# Fitting a nanobody to the sulfurtransferase GlpE

An arginine stands out at this site on the thiosulfate sulfurtransferase GlpE from Usitatibacter. It sits where a loop enters a helix, and the starting nanobody meets it with an aspartate and a tryptophan.

Target sequence: MANAPVVREIPATELKAMFDRGETFELIDVRTRAERSIAEIHGSRLLDQGSYDALTQLDHDTPLVFTCHHGERSRQAAQHFAQLGFENVSNVSDGIDGWSLSVDPGVRRY

Starting nanobody: QVQLQESGGGLVQAGSSLRLACAATGSSFIFDYMGWYRQAPGKQRGMVAIIAIGGRAFYADSVKGRFTISRDNAKNTVYLQMNSLKPEDTATYYCHAEGDRSDLGGLVGRDYWGQGTQVTVSS

Backbone model:
Amino acid sequence: MANAPVVREIPATELKAMFDRGETFELIDVRTRAERSIAEIHGSRLLDQGSYDALTQLDHDTPLVFTCHHGERSRQAAQHFAQLGFENVSNVSDGIDGWSLSVDPGVRRY
Amino acid sequence: QVQLQESGGGLVQAGSSLRLACAATGSSFIFDYMGWYRQAPGKQRGMVAIIAIGGRAFYADSVKGRFTISRDNAKNTVYLQMNSLKPEDTATYYCHAEGDRSDLGGLVGRDYWGQGTQVTVSS
């Protein structure tokens, strides 16, 4: 019996490096609408019912990267998609807070 | 069944003040965030002010120093004090609240919107 694929834990600095290399992936924001109104990572899309439905229809080799405030909510979402059969799933372990601190200080902390 | 009810909108002259209130009913919990968004004709709905359960507030740059958001957690109510109103503040103002992660097996938080209250500021 095969185990679900392992979710890769990456820091916000690796997410920046992925952007800089021009990698293609879906960046998924696992926060709330209010939190997204405070600050967001450019290029991310909010996880809601509509985007969930769209994401689950993607080919399972599609790279998915999940982020939230500090990495905990997004880890749960990443594990969920890995269990659905997605083969290339990453979690930003320090979230948008890590992004603000280590990548883009113009992104508001809260 | 959660319902958000706005009050306090109206027509005022520039420089006037208004105070909006939004009461939530039917909730068994205190919302993590409550706030106000606004939408003028031909524009997208945008954040005005958001206040966390602990009282920390965030404002759009266009309203800082003029608007003050507050909340009363015991009443599940959020307020927006709007001072020094300008014609560009004219919009429909919507109450917004969010909390518990009950959608999609806890992956997505649920949010709620009021029906909106009109604020019109004449020059």

That arginine is target R33. The binder's CDR1, CDR2 and framework cover its helix, while CDR3 also reaches toward target Y52 and H80. Numbering is sequential along each chain, with no antibody scheme, and residues belong to the binder unless marked as the target's. All structures are models, and their binding effects are computed rather than measured.

## 1. What does E98D+D103Y+G106V do?

Prediction: The variant ranks better than the start and becomes the running best. In CDR3, the shorter D98 keeps the hydrogen bonds to target T32 and the target A34 backbone, and adds one to the target R33 backbone. A carboxylate plausibly suits the exposed amides at the start of a helix. Y103 and V106 make no consistent contact, but the three mutations' contributions cannot be separated.

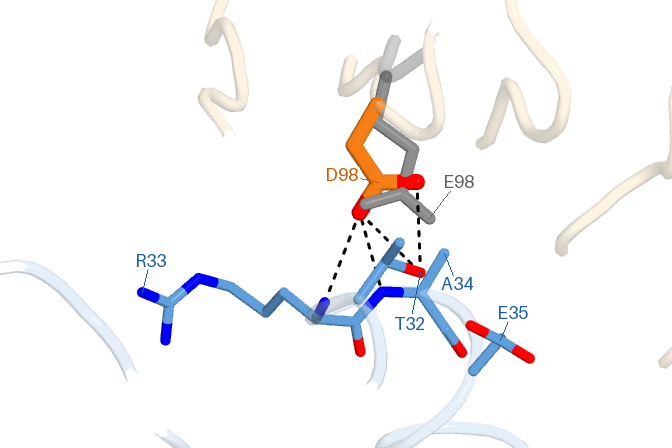
E98D beside target T32, R33 and A34, with the old side chain gray, the new one orange and target residues blue. Throughout, dashed lines are the polar contacts of just the one model drawn; the text follows the consensus of the predictions, so the two can differ.

## 2. How does Y33E+L107Y+V108M fare?

Prediction: It ranks far worse. The mutations replace CDR1 packing against target A34 and E35, and CDR3 packing around target L47, Y52, A77 and H80. The model cannot place this binder reliably, so no single cause emerges.

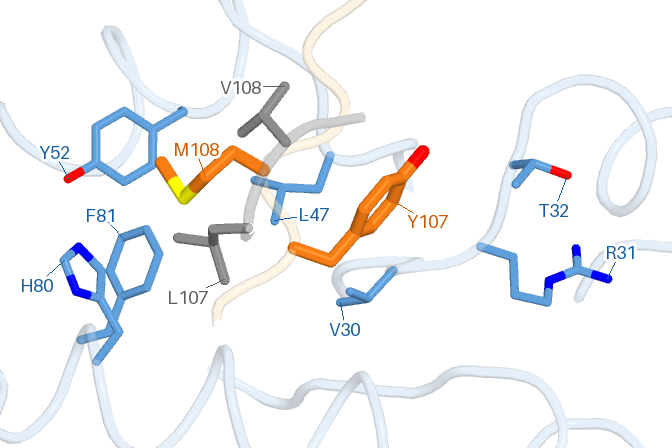
L107Y+V108M near target L47, Y52 and H80.

## 3. What follows from V108L?

Prediction: The ranking hardly moves, and V108 stays. Valine lies against target L47, D48, Q49 and Y52, whereas the longer leucine only grazes target Q49. A new salt bridge from R101 to target E35 may offset the lost packing.

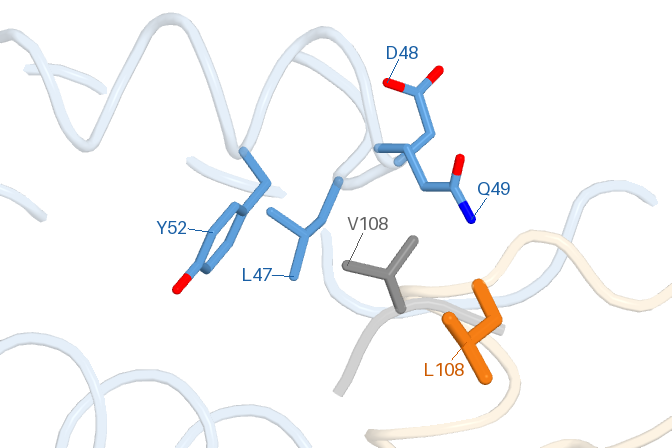
V108L beside target L47, D48, Q49 and Y52.

## 4. Where does F58Y+L107Y rank?

Prediction: It comes out behind the running best. In CDR2, Y58 preserves the contacts with target I38 and Y110. Y107 leaves target A77 and H80 for target V30, and V106 takes its place. This rearrangement, which also parts V108 from target Y52, seems the likelier cost.

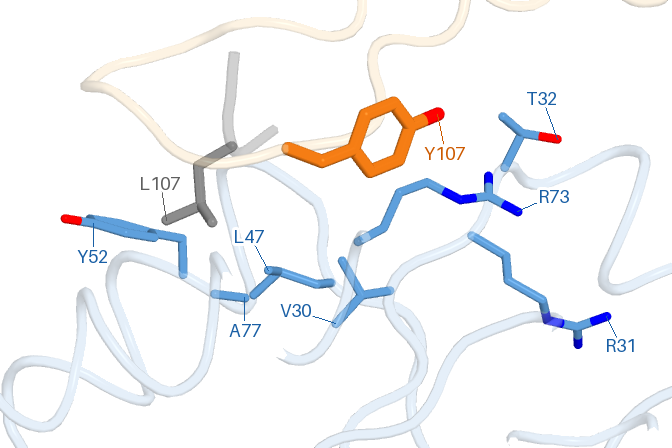
L107Y among target V30, Y52 and A77.

## 5. What happens with D98W?

Prediction: The mutation is expected to weaken binding greatly, and no dependable pose emerges. The bulky indole probably cannot reproduce aspartate's hydrogen bonds at target T32, R33 and A34.

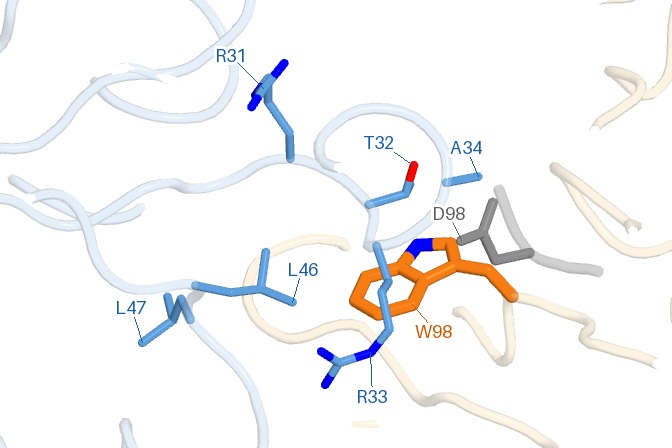
D98W beside target T32, R33 and A34.

## 6. How does D98Y compare?

Prediction: It is far inferior to the running best by the score. Placement is again uncertain. Tyrosine can form hydrogen bonds, but its hydroxyl presumably lies too far out to serve the backbone groups that aspartate reaches.

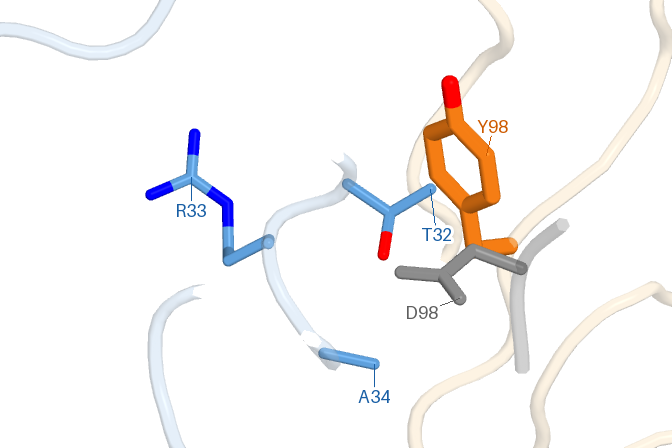
D98Y with target T32, R33 and A34.

## 7. What is the effect of Y33M+D111Y?

Prediction: The modelled interface deteriorates sharply. The variant gives up both the ring against target A34 and E35 and the CDR3 charge paired with target R33. Without a trustworthy pose, either loss could be responsible.

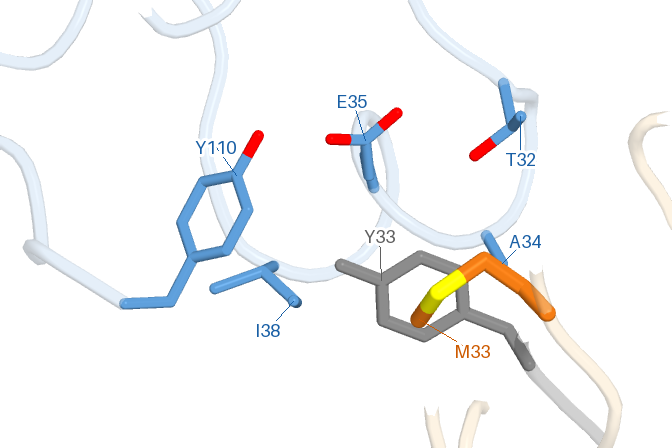
Y33M near target A34, E35 and I38.

## 8. What does R56H+G99H change?

Prediction: It ranks about level and is not kept. H56 in CDR2 loses arginine's contact with target Y110, while H99, like glycine, only brushes target T32. Elsewhere, D100 forms a salt bridge with target R73, without a net gain.

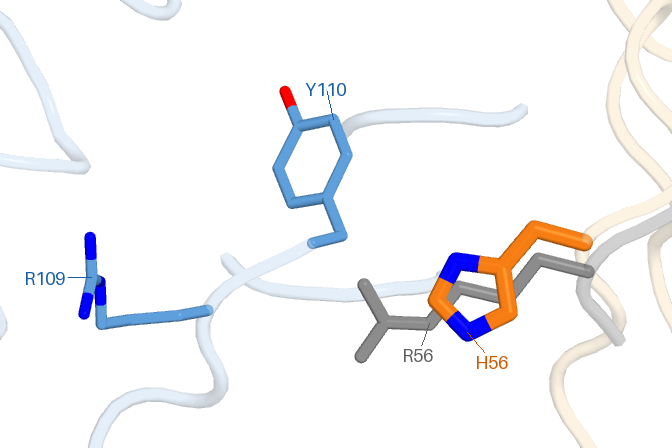
R56H beside target R109 and Y110.

## 9. How does D98V fare?

Prediction: It falls far behind. Valine still rests on target T32, but the hydrogen bonds to that residue and to the backbone of target R33 and A34 disappear. Since valine is close to aspartate in size, this suggests that the position needs polar bonding as well as a good fit.

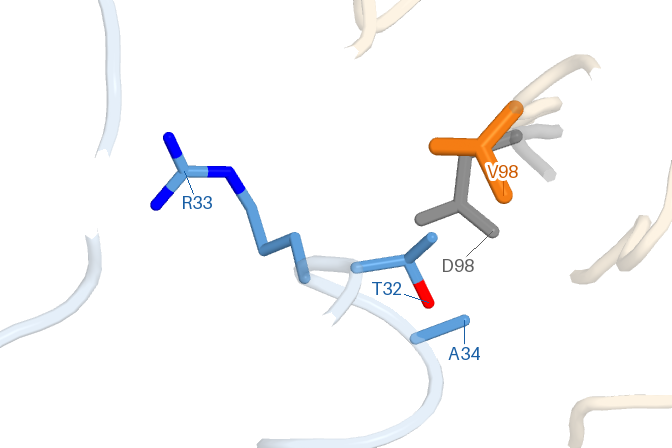
D98V against target T32, R33 and A34.

## 10. What comes of L107E+D111S?

Prediction: The pair is predicted to weaken binding. Charged E107 abandons leucine's packing against target A77 and H80, and S111 reduces the salt bridge with target R33 to a hydrogen bond. D98 also loses a backbone bond. Either mutation could contribute.

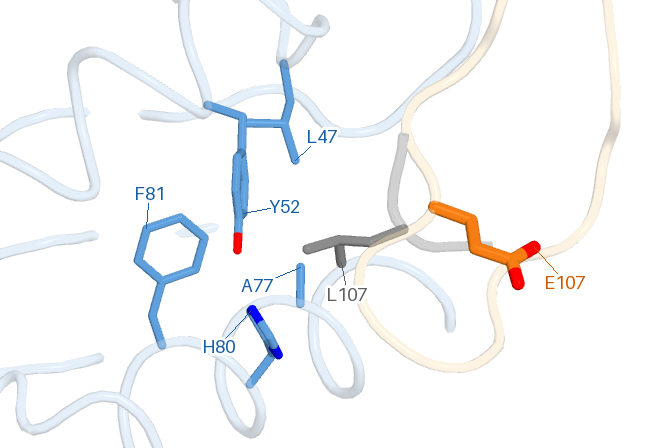
L107E near target Y52, A77 and H80.

## 11. Where does Y33F+D98T land?

Prediction: It ranks far worse. F33 retains tyrosine's contacts with target A34 and E35, while T98 touches target T32 without any of aspartate's hydrogen bonds. The resemblance to D98V points to position 98, where a hydroxyl apparently cannot replace the carboxylate.

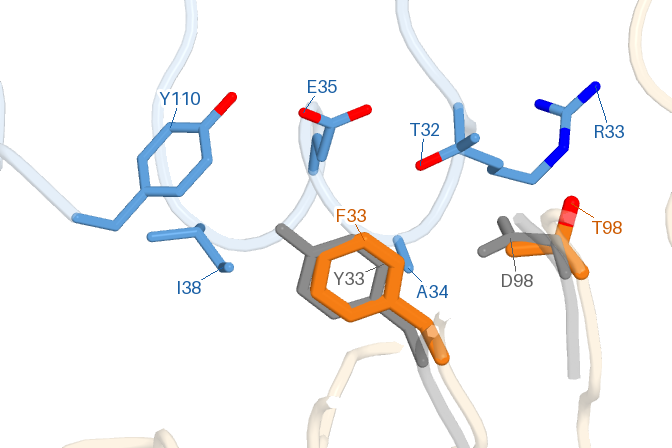
Y33F+D98T beside target T32, R33, A34 and E35.

## 12. What does D100Q do?

Prediction: The modelled interface improves, making this the running best. D100 has no lasting contact, but the longer, neutral glutamine lies against target T32 and hydrogen-bonds to target R73 and the backbone of target V30 and R31. Its amide can both donate and accept such bonds.

Other CDR3 contacts shift too. Y103 now meets target Q49 and Y52 and hydrogen-bonds to target D53, while L107 leaves target A77 and H80. The benefit may therefore come partly from the loop settling differently.

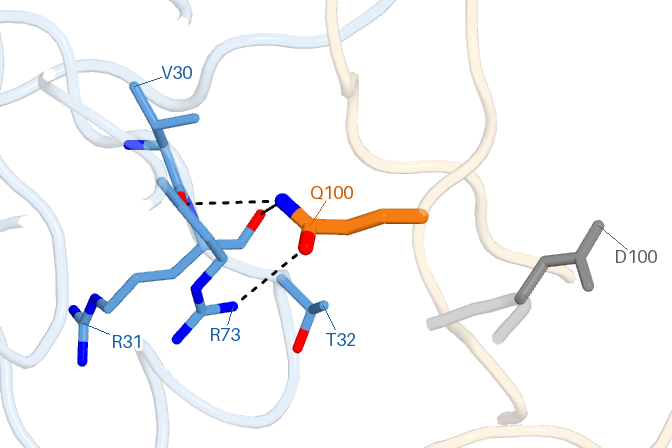
D100Q near target V30, R31, T32 and R73, with the old binder laid onto the new pose.

## 13. How does I53S+F58Y compare?

Prediction: It roughly ties with the running best and is set aside. Neither residue at CDR2 position 53 engages the target steadily. Either ring at 58 covers target I38 and Y110, so the hydroxyl appears to add little.

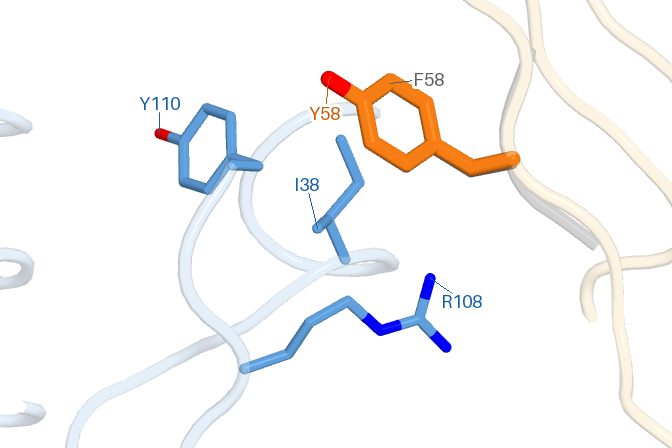
F58Y beside target I38, R108 and Y110.

## 14. What happens with Q100L+S102T?

Prediction: Computed binding is essentially unchanged, so the running best stands. Leucine trades glutamine's hydrogen bonds for packing against target R31, T32 and R73, and position 102 still has no steady partner. Nonpolar contact seems able to substitute here.

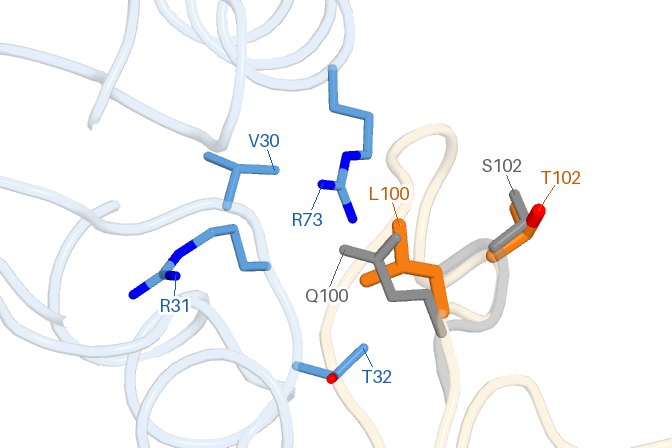
Q100L+S102T near target R31, T32 and R73.

## 15. What follows from Y33W+I50L+Q100P?

Prediction: The variant ranks about the same and is not adopted. The larger W33 adds contacts with target I38 and Y110, and L50 in CDR2 also reaches target I38. Proline loses glutamine's hydrogen bonds and only skims target T32. The gains and losses may cancel.

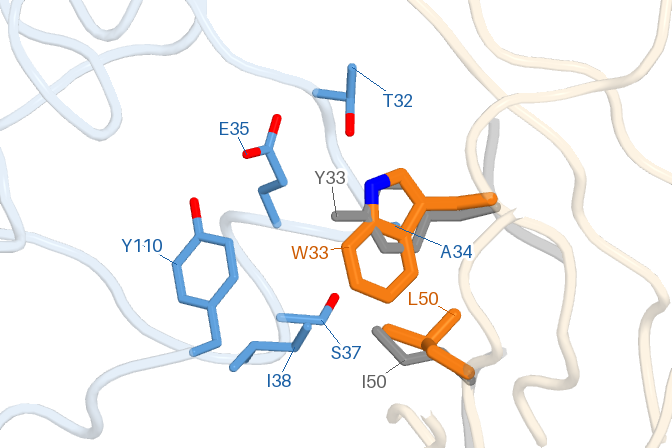
Y33W+I50L among target A34, E35, I38 and Y110.

## 16. What is the effect of R56T?

Prediction: It makes no clear difference, and R56 stays. Threonine loses the contact with target Y110, as histidine does, suggesting that this contact contributes little.

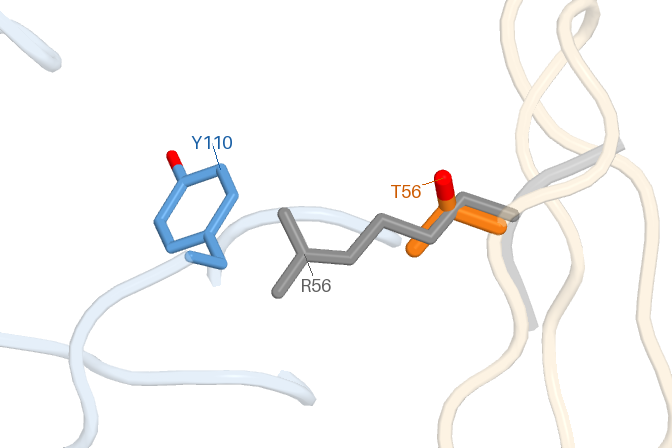
R56T beside target Y110.

## 17. How does A57P+G109A fare?

Prediction: It comes out ahead and becomes the running best. In CDR3, A109 keeps glycine's backbone hydrogen bond to target L47 and adds packing against target L46, a suitable partner for a methyl group. P57, like alanine, has no steady target contact but might stiffen CDR2. Neither mutation is tested alone.

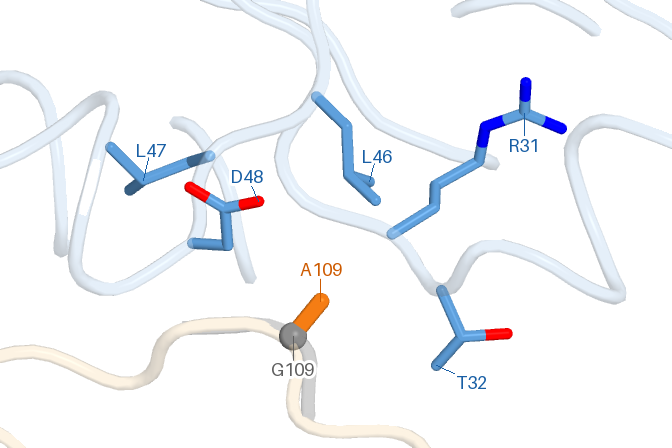
G109A beside target L46, L47 and D48.

## The resulting design

The overall best is variant 17, which carries A57P+E98D+D100Q+D103Y+G106V+G109A. It ranks far better than the start, and its interface is modelled with confidence.

Final sequence: QVQLQESGGGLVQAGSSLRLACAATGSSFIFDYMGWYRQAPGKQRGMVAIIAIGGRPFYADSVKGRFTISRDNAKNTVYLQMNSLKPEDTATYYCHADGQRSYLGVLVARDYWGQGTQVTVSS

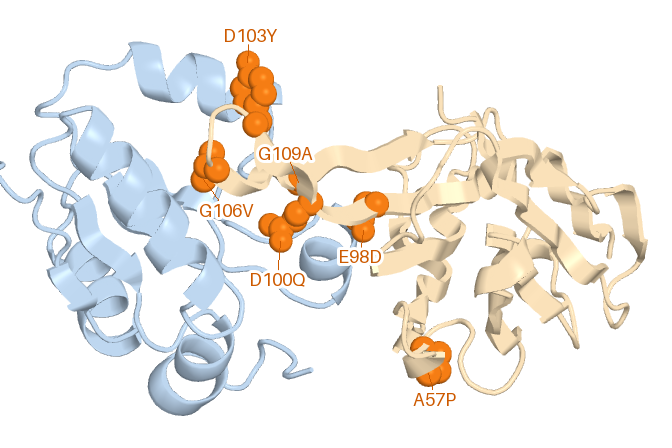
The final complex, with the target pale blue, the binder pale orange and side chains that differ from the start as orange spheres.

## What does this target want from a binder?

Above all, the predictions favor a short carboxylate at binder position 98, hydrogen-bonded to target T32 and the backbone of target R33 and A34. They also support an aspartate at 111 to pair with target R33, although that evidence comes from combined mutations. At 100, glutamine is favored over aspartate, with leucine and proline tolerated alongside other changes.

Around this polar center, the favored design uses aromatic rings at 33 and 58 to cover target A34, E35, I38 and Y110. Y103 reaches target Y52 and D53, V106 meets target A77 and H80, and the compact, nonpolar V108 and A109 lie along target L46 to D48. Positions 53 and 56 appear permissive.

The predictions argue against variants that put tyrosine or glutamate at 107 or remove the charge at 111, and most clearly against aromatic or beta-branched replacements for D98.